# Mutational analysis of a minibinder against RecX

The target is regulatory protein RecX.

Target sequence: MAEPNDSQDSVDKATAFAVRLLSRREYARQELAQRLSRKGYGSETREAVLARLEELGYLDESRFVEHFVRSRIDRGSGPLKIRAELMQRGVDGALIDRGLAEADCDFSRLAASVRQRRFGEERPAALEEKARQARFLAQRGFAADHVRTALDVDPAELGLE

Starting binder sequence: MTREERFEALLTSLKIQMNVIHEFLKEENESGKITPEEEERLFQEHLEEQREVIERFLASDDE

In silico complex, binder last:
Amino acid sequence: MAEPNDSQDSVDKATAFAVRLLSRREYARQELAQRLSRKGYGSETREAVLARLEELGYLDESRFVEHFVRSRIDRGSGPLKIRAELMQRGVDGALIDRGLAEADCDFSRLAASVRQRRFGEERPAALEEKARQARFLAQRGFAADHVRTALDVDPAELGLE
Amino acid sequence: MTREERFEALLTSLKIQMNVIHEFLKEENESGKITPEEEERLFQEHLEEQREVIERFLASDDE
């Protein structure tokens, strides 16, 4: 409701604060809005600042998504987990889908690589072990076809050599 | 994140995982690699694991 203290809402001060944050890393629009809110800026001030920074290119959700997706792929995350995390940050679904597509990642190959690092080169033969590994890959955020490929297809056919 | 936000994130993650396992097991059955009885058993085991994860979160006072 009311601002937390007697500091005036100031578009100029809020802009300077936000630019300082953006100079260190990219932000989703909602993340930056939350940082401004915690600093005590009212909703009208926050929206004015966000719009200005978007117009100037300081705030760019496409750039944020690109970096986020790349970082998570490098950590071995599947696309369903990446999507969920970006949605939680308030990123629009169409933008997420575009960012995942532009990453040009073979998630079946990534899933196979992640499986191999965790369980070793040999693919599971027994049903119980196959199910256990499938649950692990699901936890990493891979889709069912990525999981099936990782468990059933020879790594050489996926280009893992 | 608040505890409530962490719980909602956990539930979202578990729902996604449940859907993946359901689709995986369905395809294994349709391809003839497992029986319908094996499909149902493995799915129920997955749900039991999820229940345990939820119970551990709810039992924790600090996170």

All structures and effects on binding are computed predictions, and none has been measured experimentally.

## 1. E49Q

Binder E49, in helix 2, lies against target R135 and forms a salt bridge with it. The E49Q design outperforms the starting sequence in silico and is carried forward. Q49 still rests against R135, suggesting that a neutral polar side chain serves this contact without needing a charge pair.

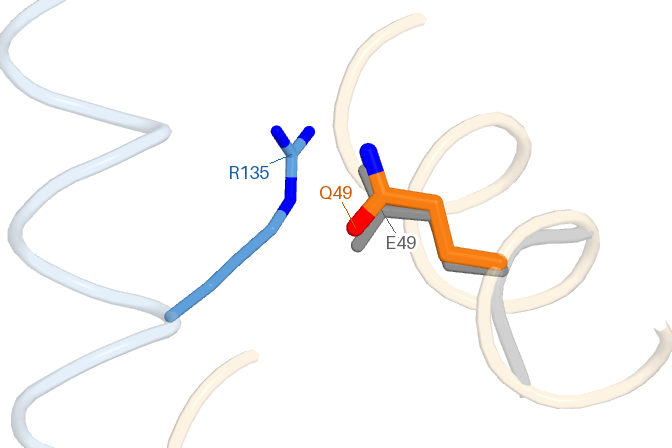
E49Q beside target R135, with the old side chain in gray, the new one in orange and the target residue in blue. Throughout, dashed lines are the polar contacts of just the one model drawn; the text counts only contacts that most of the models share.

## 2. E38S

E38S shortens a helix 2 residue that leans on target L127. This design is expected to be a weaker binder than the best design so far, so E38 stays. Serine only grazes L127, and the lost contact with glutamate's methylene groups probably accounts for the decline.

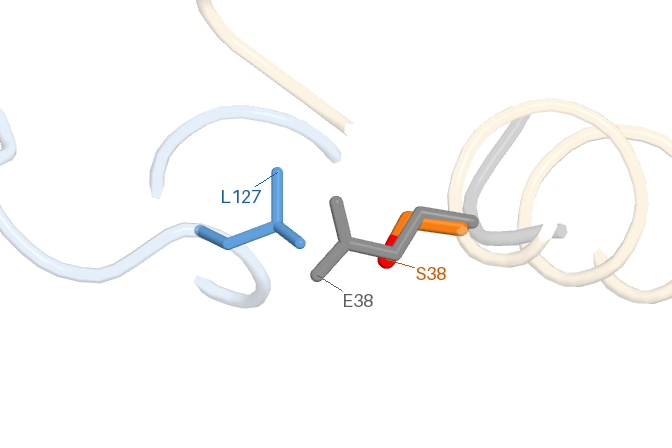
E38S with target L127.

## 3. E38Y

E38Y places an aromatic ring at the same position next to target L127. The design underperforms by a wide margin in silico and is discarded. No reliable binding pose emerges, so the contacts offer no explanation, although the ring may be too bulky here.

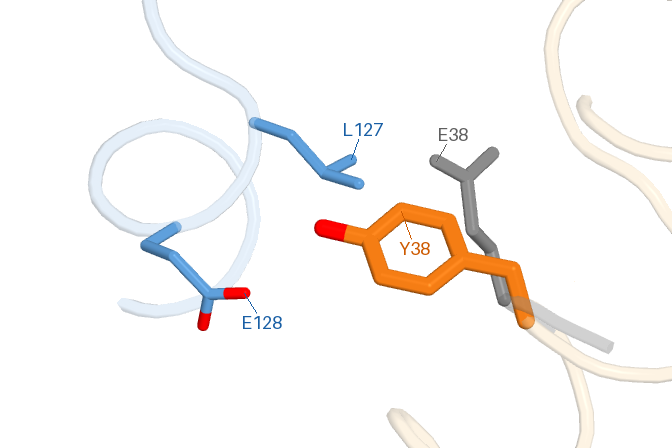
E38Y superimposed on the earlier design's pose, with target L127 and E128.

## 4. E45K

E45K reverses a negative charge in helix 2 that sits near the similarly charged target E128. Weaker binding is predicted, and E45 is retained. K45 forms a salt bridge with E128, and binder E27 gains contact with target R148. However, the lysine also approaches target R135, and that repulsion may outweigh the gains.

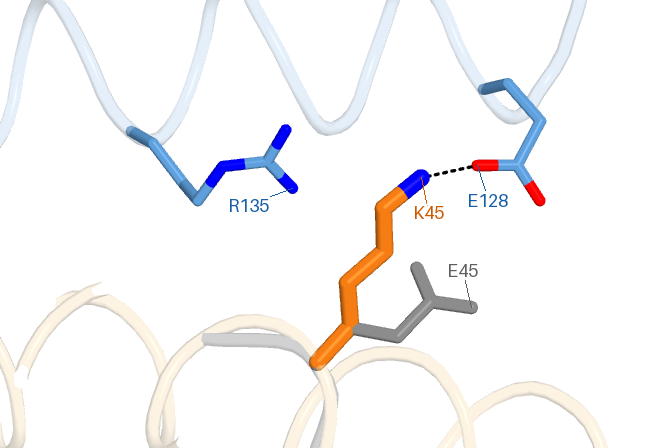
E45K with target E128 and R135.

## 5. M1N

M1N alters the binder's N-terminal residue, which brushes target Q88. In silico, the design is on a par with the best design so far and is not adopted. N1 has no persistent target contact, so the methionine's light touch appears to contribute little.

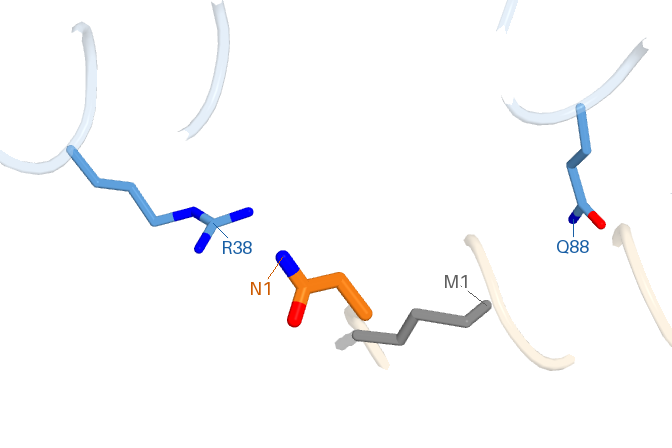
M1N with target R38 and Q88.

## 6. I21L and F24L

Both mutations fall in helix 1, where I21 contacts target A134, R135 and A138, and F24 nestles among target K130, A134, V147, R148 and L151. The design is expected to be a much weaker binder, and neither mutation is kept. Its placement on the target is uncertain. Leucine preserves hydrophobicity, so size or shape probably matters, but the two effects cannot be separated.

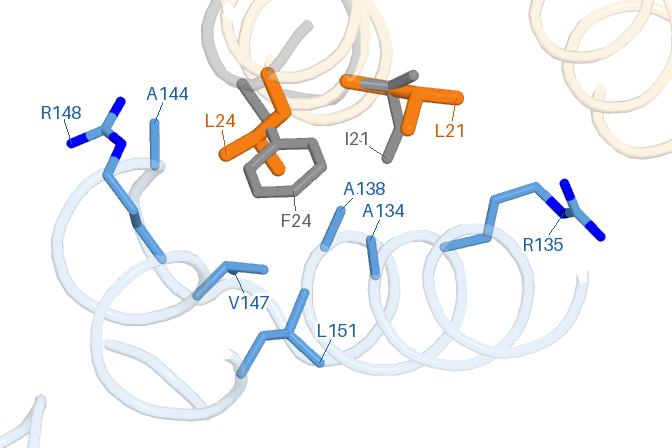
I21L and F24L with target A134, R135, A138, A144, V147, R148 and L151.

## 7. Q17N

Q17N removes a methylene group from a helix 1 residue touching target A138 and Q139. The design underperforms in silico, leaving Q17 in place. N17 reaches A138 but not Q139, and binder E23 loses contact with target A144. Glutamine's extra length seems to help it span this surface.

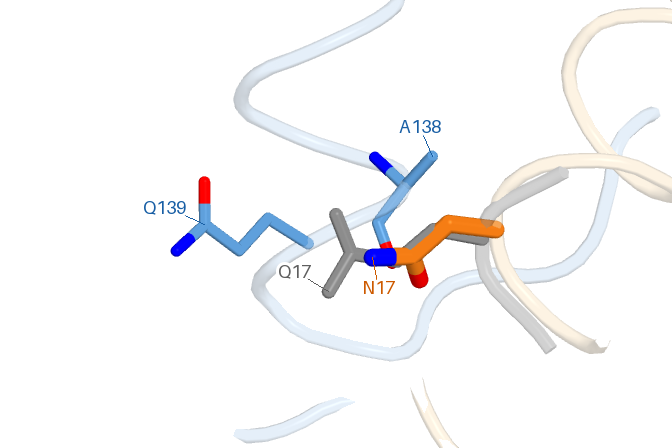
Q17N with target A138 and Q139.

## 8. R41L

Binder R41, in helix 2, forms a salt bridge with target E128. With R41L, the model predicts a weaker binder, and the mutation is dropped. Leucine makes no lasting contact with the target, which points to the missing charge pair as the cause.

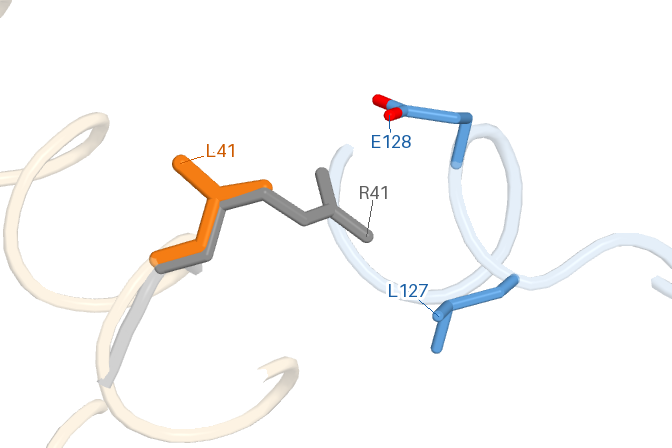
R41L with target L127 and E128.

## 9. E28K and L42E

E28K reverses a helix 1 charge that pairs with target K130 and lies near target D152. L42E puts a charge on a helix 2 residue seated against target L127 and A131. Together they underperform severely in silico and are set aside. The model finds no dependable pose. Repulsion from K130 and burial of a carboxylate are both plausible causes, though neither is isolated.

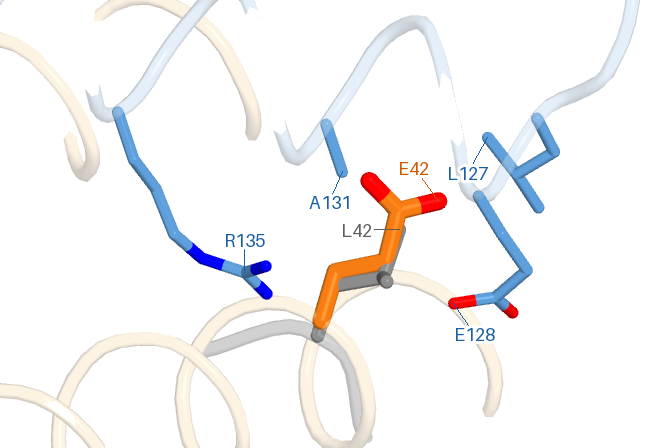
L42E overlaid on the earlier design's pose, with target L127, E128, A131 and R135.

## 10. E28N

E28N substitutes a shorter, neutral amide for the glutamate that pairs with target K130 near D152. Far weaker binding is expected, so E28 remains. The binder cannot be positioned with confidence. Losing the salt bridge may cost more than is gained by easing repulsion from D152.

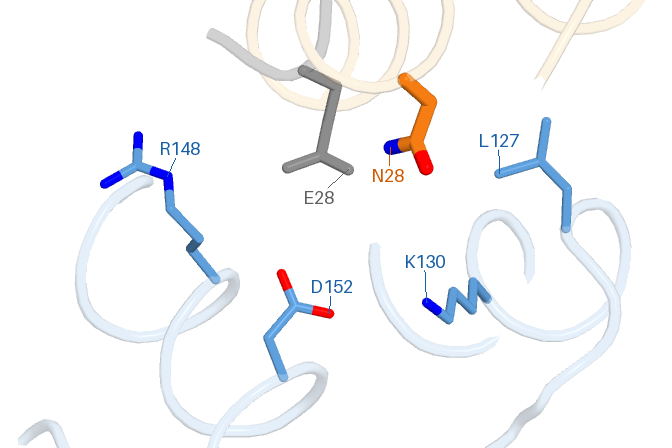
E28N with target L127, K130, R148 and D152.

## 11. E28L

E28L makes the same partner of target K130 hydrophobic. Relative to the best design so far, it greatly underperforms in silico and is rejected. The pose is again unresolved, and nonpolar bulk apparently cannot stand in for the carboxylate.

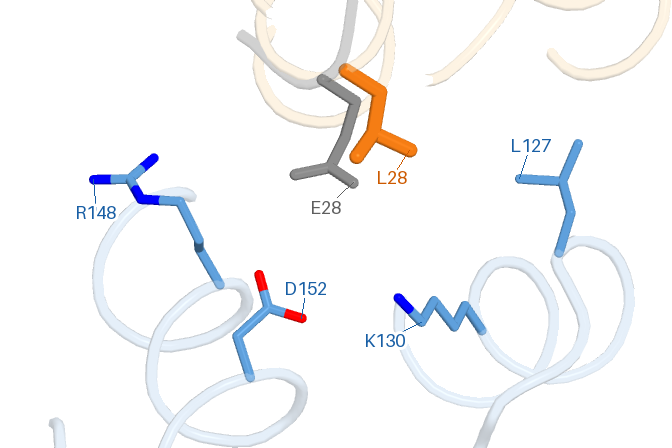
E28L with target L127, K130, R148 and D152.

## 12. F24W

F24W enlarges the helix 1 aromatic residue that contacts target K130, A134, V147, R148 and L151. Expected to be a stronger binder, this becomes the best design so far, carrying F24W and E49Q. W24 preserves those contacts and also reaches target A131. The larger indole ring probably fills this mostly nonpolar site more completely.

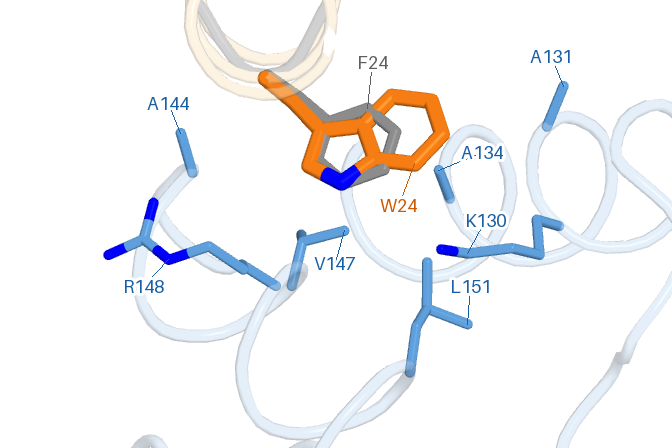
F24W with target K130, A131, A134, A144, V147, R148 and L151.

## 13. V20S and L42F

V20S makes a helix 1 contact with target A138 and A143 polar, while L42F enlarges the residue facing target L127 and A131. The combination heavily underperforms in silico and is not retained. S20 trades valine's packing for a hydrogen bond to the backbone of target F142, and binder F42 touches target L127, E128 and A131. Lost nonpolar contact at position 20 or crowding at position 42 could be responsible.

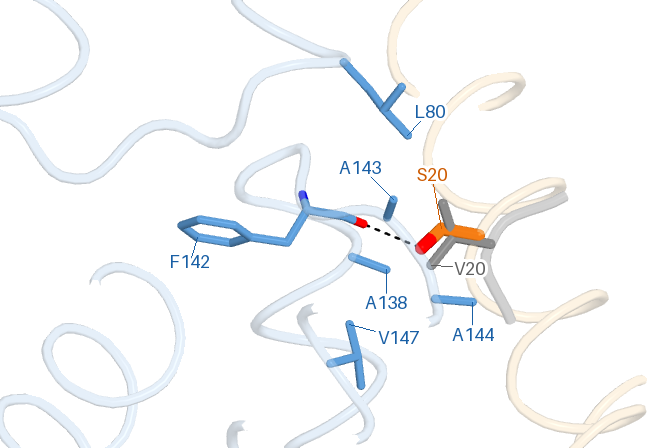
V20S with target L80, A138, F142, A143, A144 and V147.

## 14. I21K and Q49R

Binder I21 sits against target A134, R135 and A138, and binder Q49 also touches R135. Introducing I21K and Q49R gives a much weaker predicted binder, so both are discarded. No trustworthy pose is obtained. Both mutations would bring positive charge near R135, making repulsion a reasonable inference, but their individual shares are unknown.

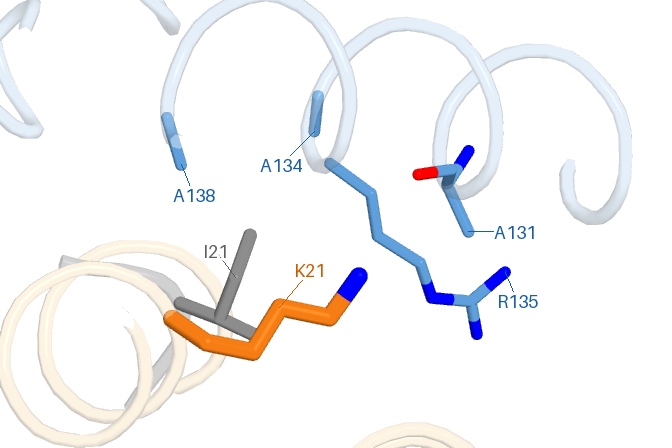
I21K placed on the earlier design's pose, with target A131, A134, R135 and A138.

## 15. Q17I

Q17I replaces the amide that meets target A138 and Q139 with a branched hydrocarbon. In silico the design underperforms markedly, and glutamine is kept. The binder adopts a different pose, with I17 against target R135 and A138. As with Q17N, the Q139 contact disappears, consistent with a preference for a long polar side chain.

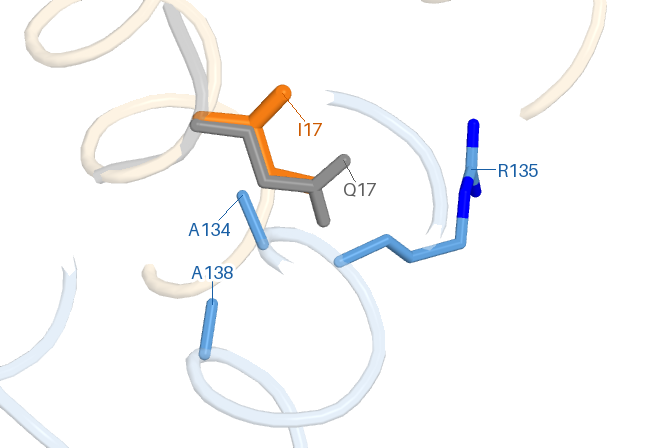
Q17I with target A134, R135 and A138, the old binder superimposed on the new pose.

## 16. E4A and E8K

E4A and E8K change two helix 1 glutamates, neither of which consistently touches the target. The design outperforms the best design so far in silico, and both mutations are carried forward. A4 and K8 also lack stable target contacts, so the interface does not explain the gain. Altered net charge or helix stability may contribute, and neither mutation can be credited alone.

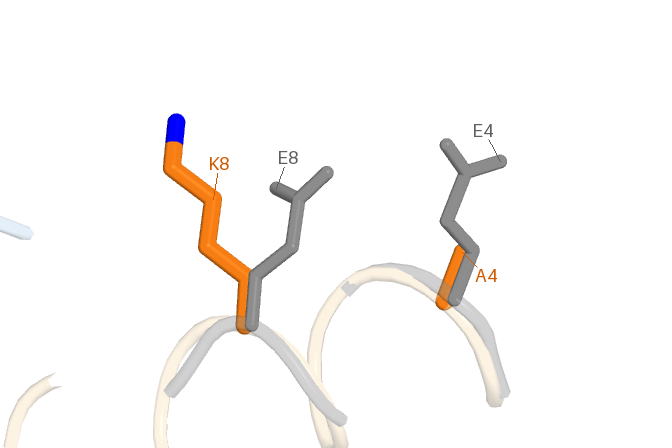
E4A and E8K, with no target residue near enough to be drawn.

## 17. E28S

E28S puts a small hydroxyl side chain in place of the glutamate bridging to target K130 near D152. The result is expected to be a far weaker binder and is not pursued. As with asparagine and leucine, the pose is uncertain, which strengthens the inference that the salt bridge helps position the binder.

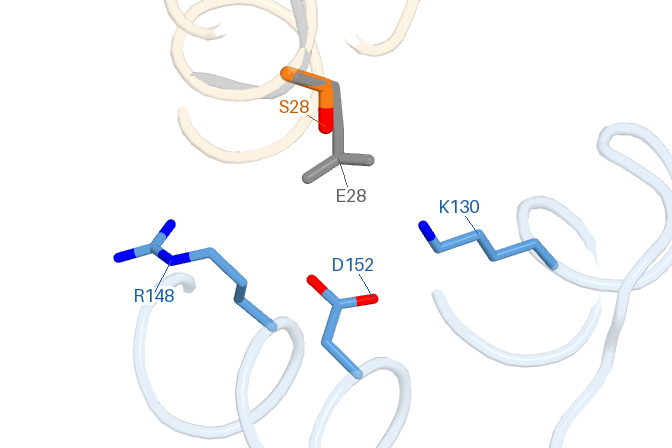
E28S mapped onto the earlier design's pose, with target K130, R148 and D152.

## 18. I34E

Binder I34, in the loop between the helices, rests on target L127. The I34E design underperforms sharply in silico, so isoleucine stays. E34 makes no sustained target contact, the pose shifts, and binder E23 parts from target A144. A carboxylate is probably a poor partner for this nonpolar patch.

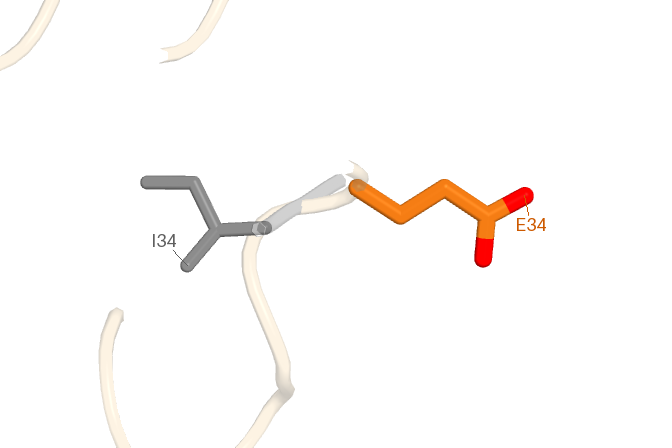
I34E with the old binder overlaid on the new pose and no target residue within drawing range.

## 19. A9V

A9V enlarges a helix 1 residue that only skims target Q88. Predicted binding is essentially unchanged, and the mutation is not adopted. V9 makes fuller contact with Q88 while binder E23 loses contact with target A144, so the two effects may cancel.

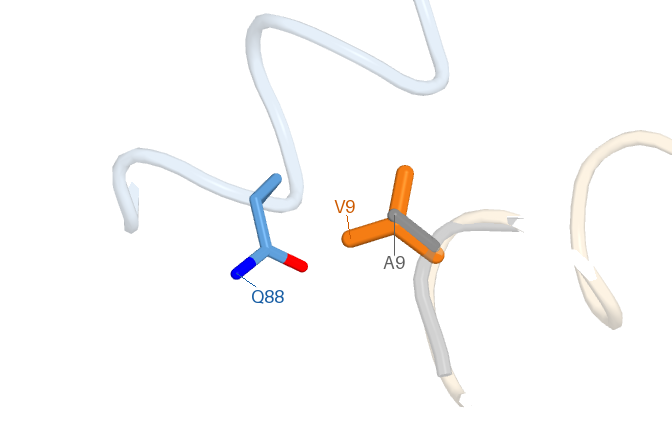
A9V with target Q88.

## Final design and what the predictions favor

Design 16 is the best overall. It carries E4A, E8K, F24W and E49Q, and far outperforms the starting design in silico, with a confidently modeled interface.

Final binder sequence: MTRAERFKALLTSLKIQMNVIHEWLKEENESGKITPEEEERLFQEHLEQQREVIERFLASDDE

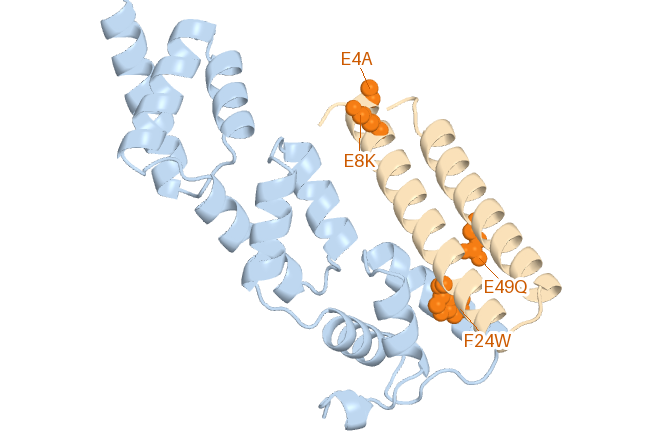
The final complex, with RecX in pale blue, the binder in pale orange and the side chains that differ from the start as orange spheres.

The predictions favor a closely fitted nonpolar face on binder helix 1. Position 24 suits a large aromatic, with tryptophan preferred over phenylalanine against target K130, A131, A134, V147, R148 and L151. Binder V20 and I21 supply branched hydrocarbons around target A138, although both are varied only in paired mutations. Position 17 favors glutamine, which reaches target Q139. In the loop and helix 2, hydrophobic I34 and L42 join the aliphatic part of E38 in covering target L127.

Around this core, the models favor glutamate at binder position 28 for target K130 and arginine at position 41 for target E128. Position 49 suits a neutral glutamine, which hydrogen-bonds to target R135 in the final model. Away from the interface, E4A and E8K are favored as a pair.

The predictions argue against removing the carboxylate at binder position 28, placing serine or tyrosine at 38, shortening or branching residue 17, and introducing a negative charge at 34. Less directly, they disfavor polar residues in the nonpolar core and added positive charge near target R135, even where a new hydrogen bond or salt bridge forms.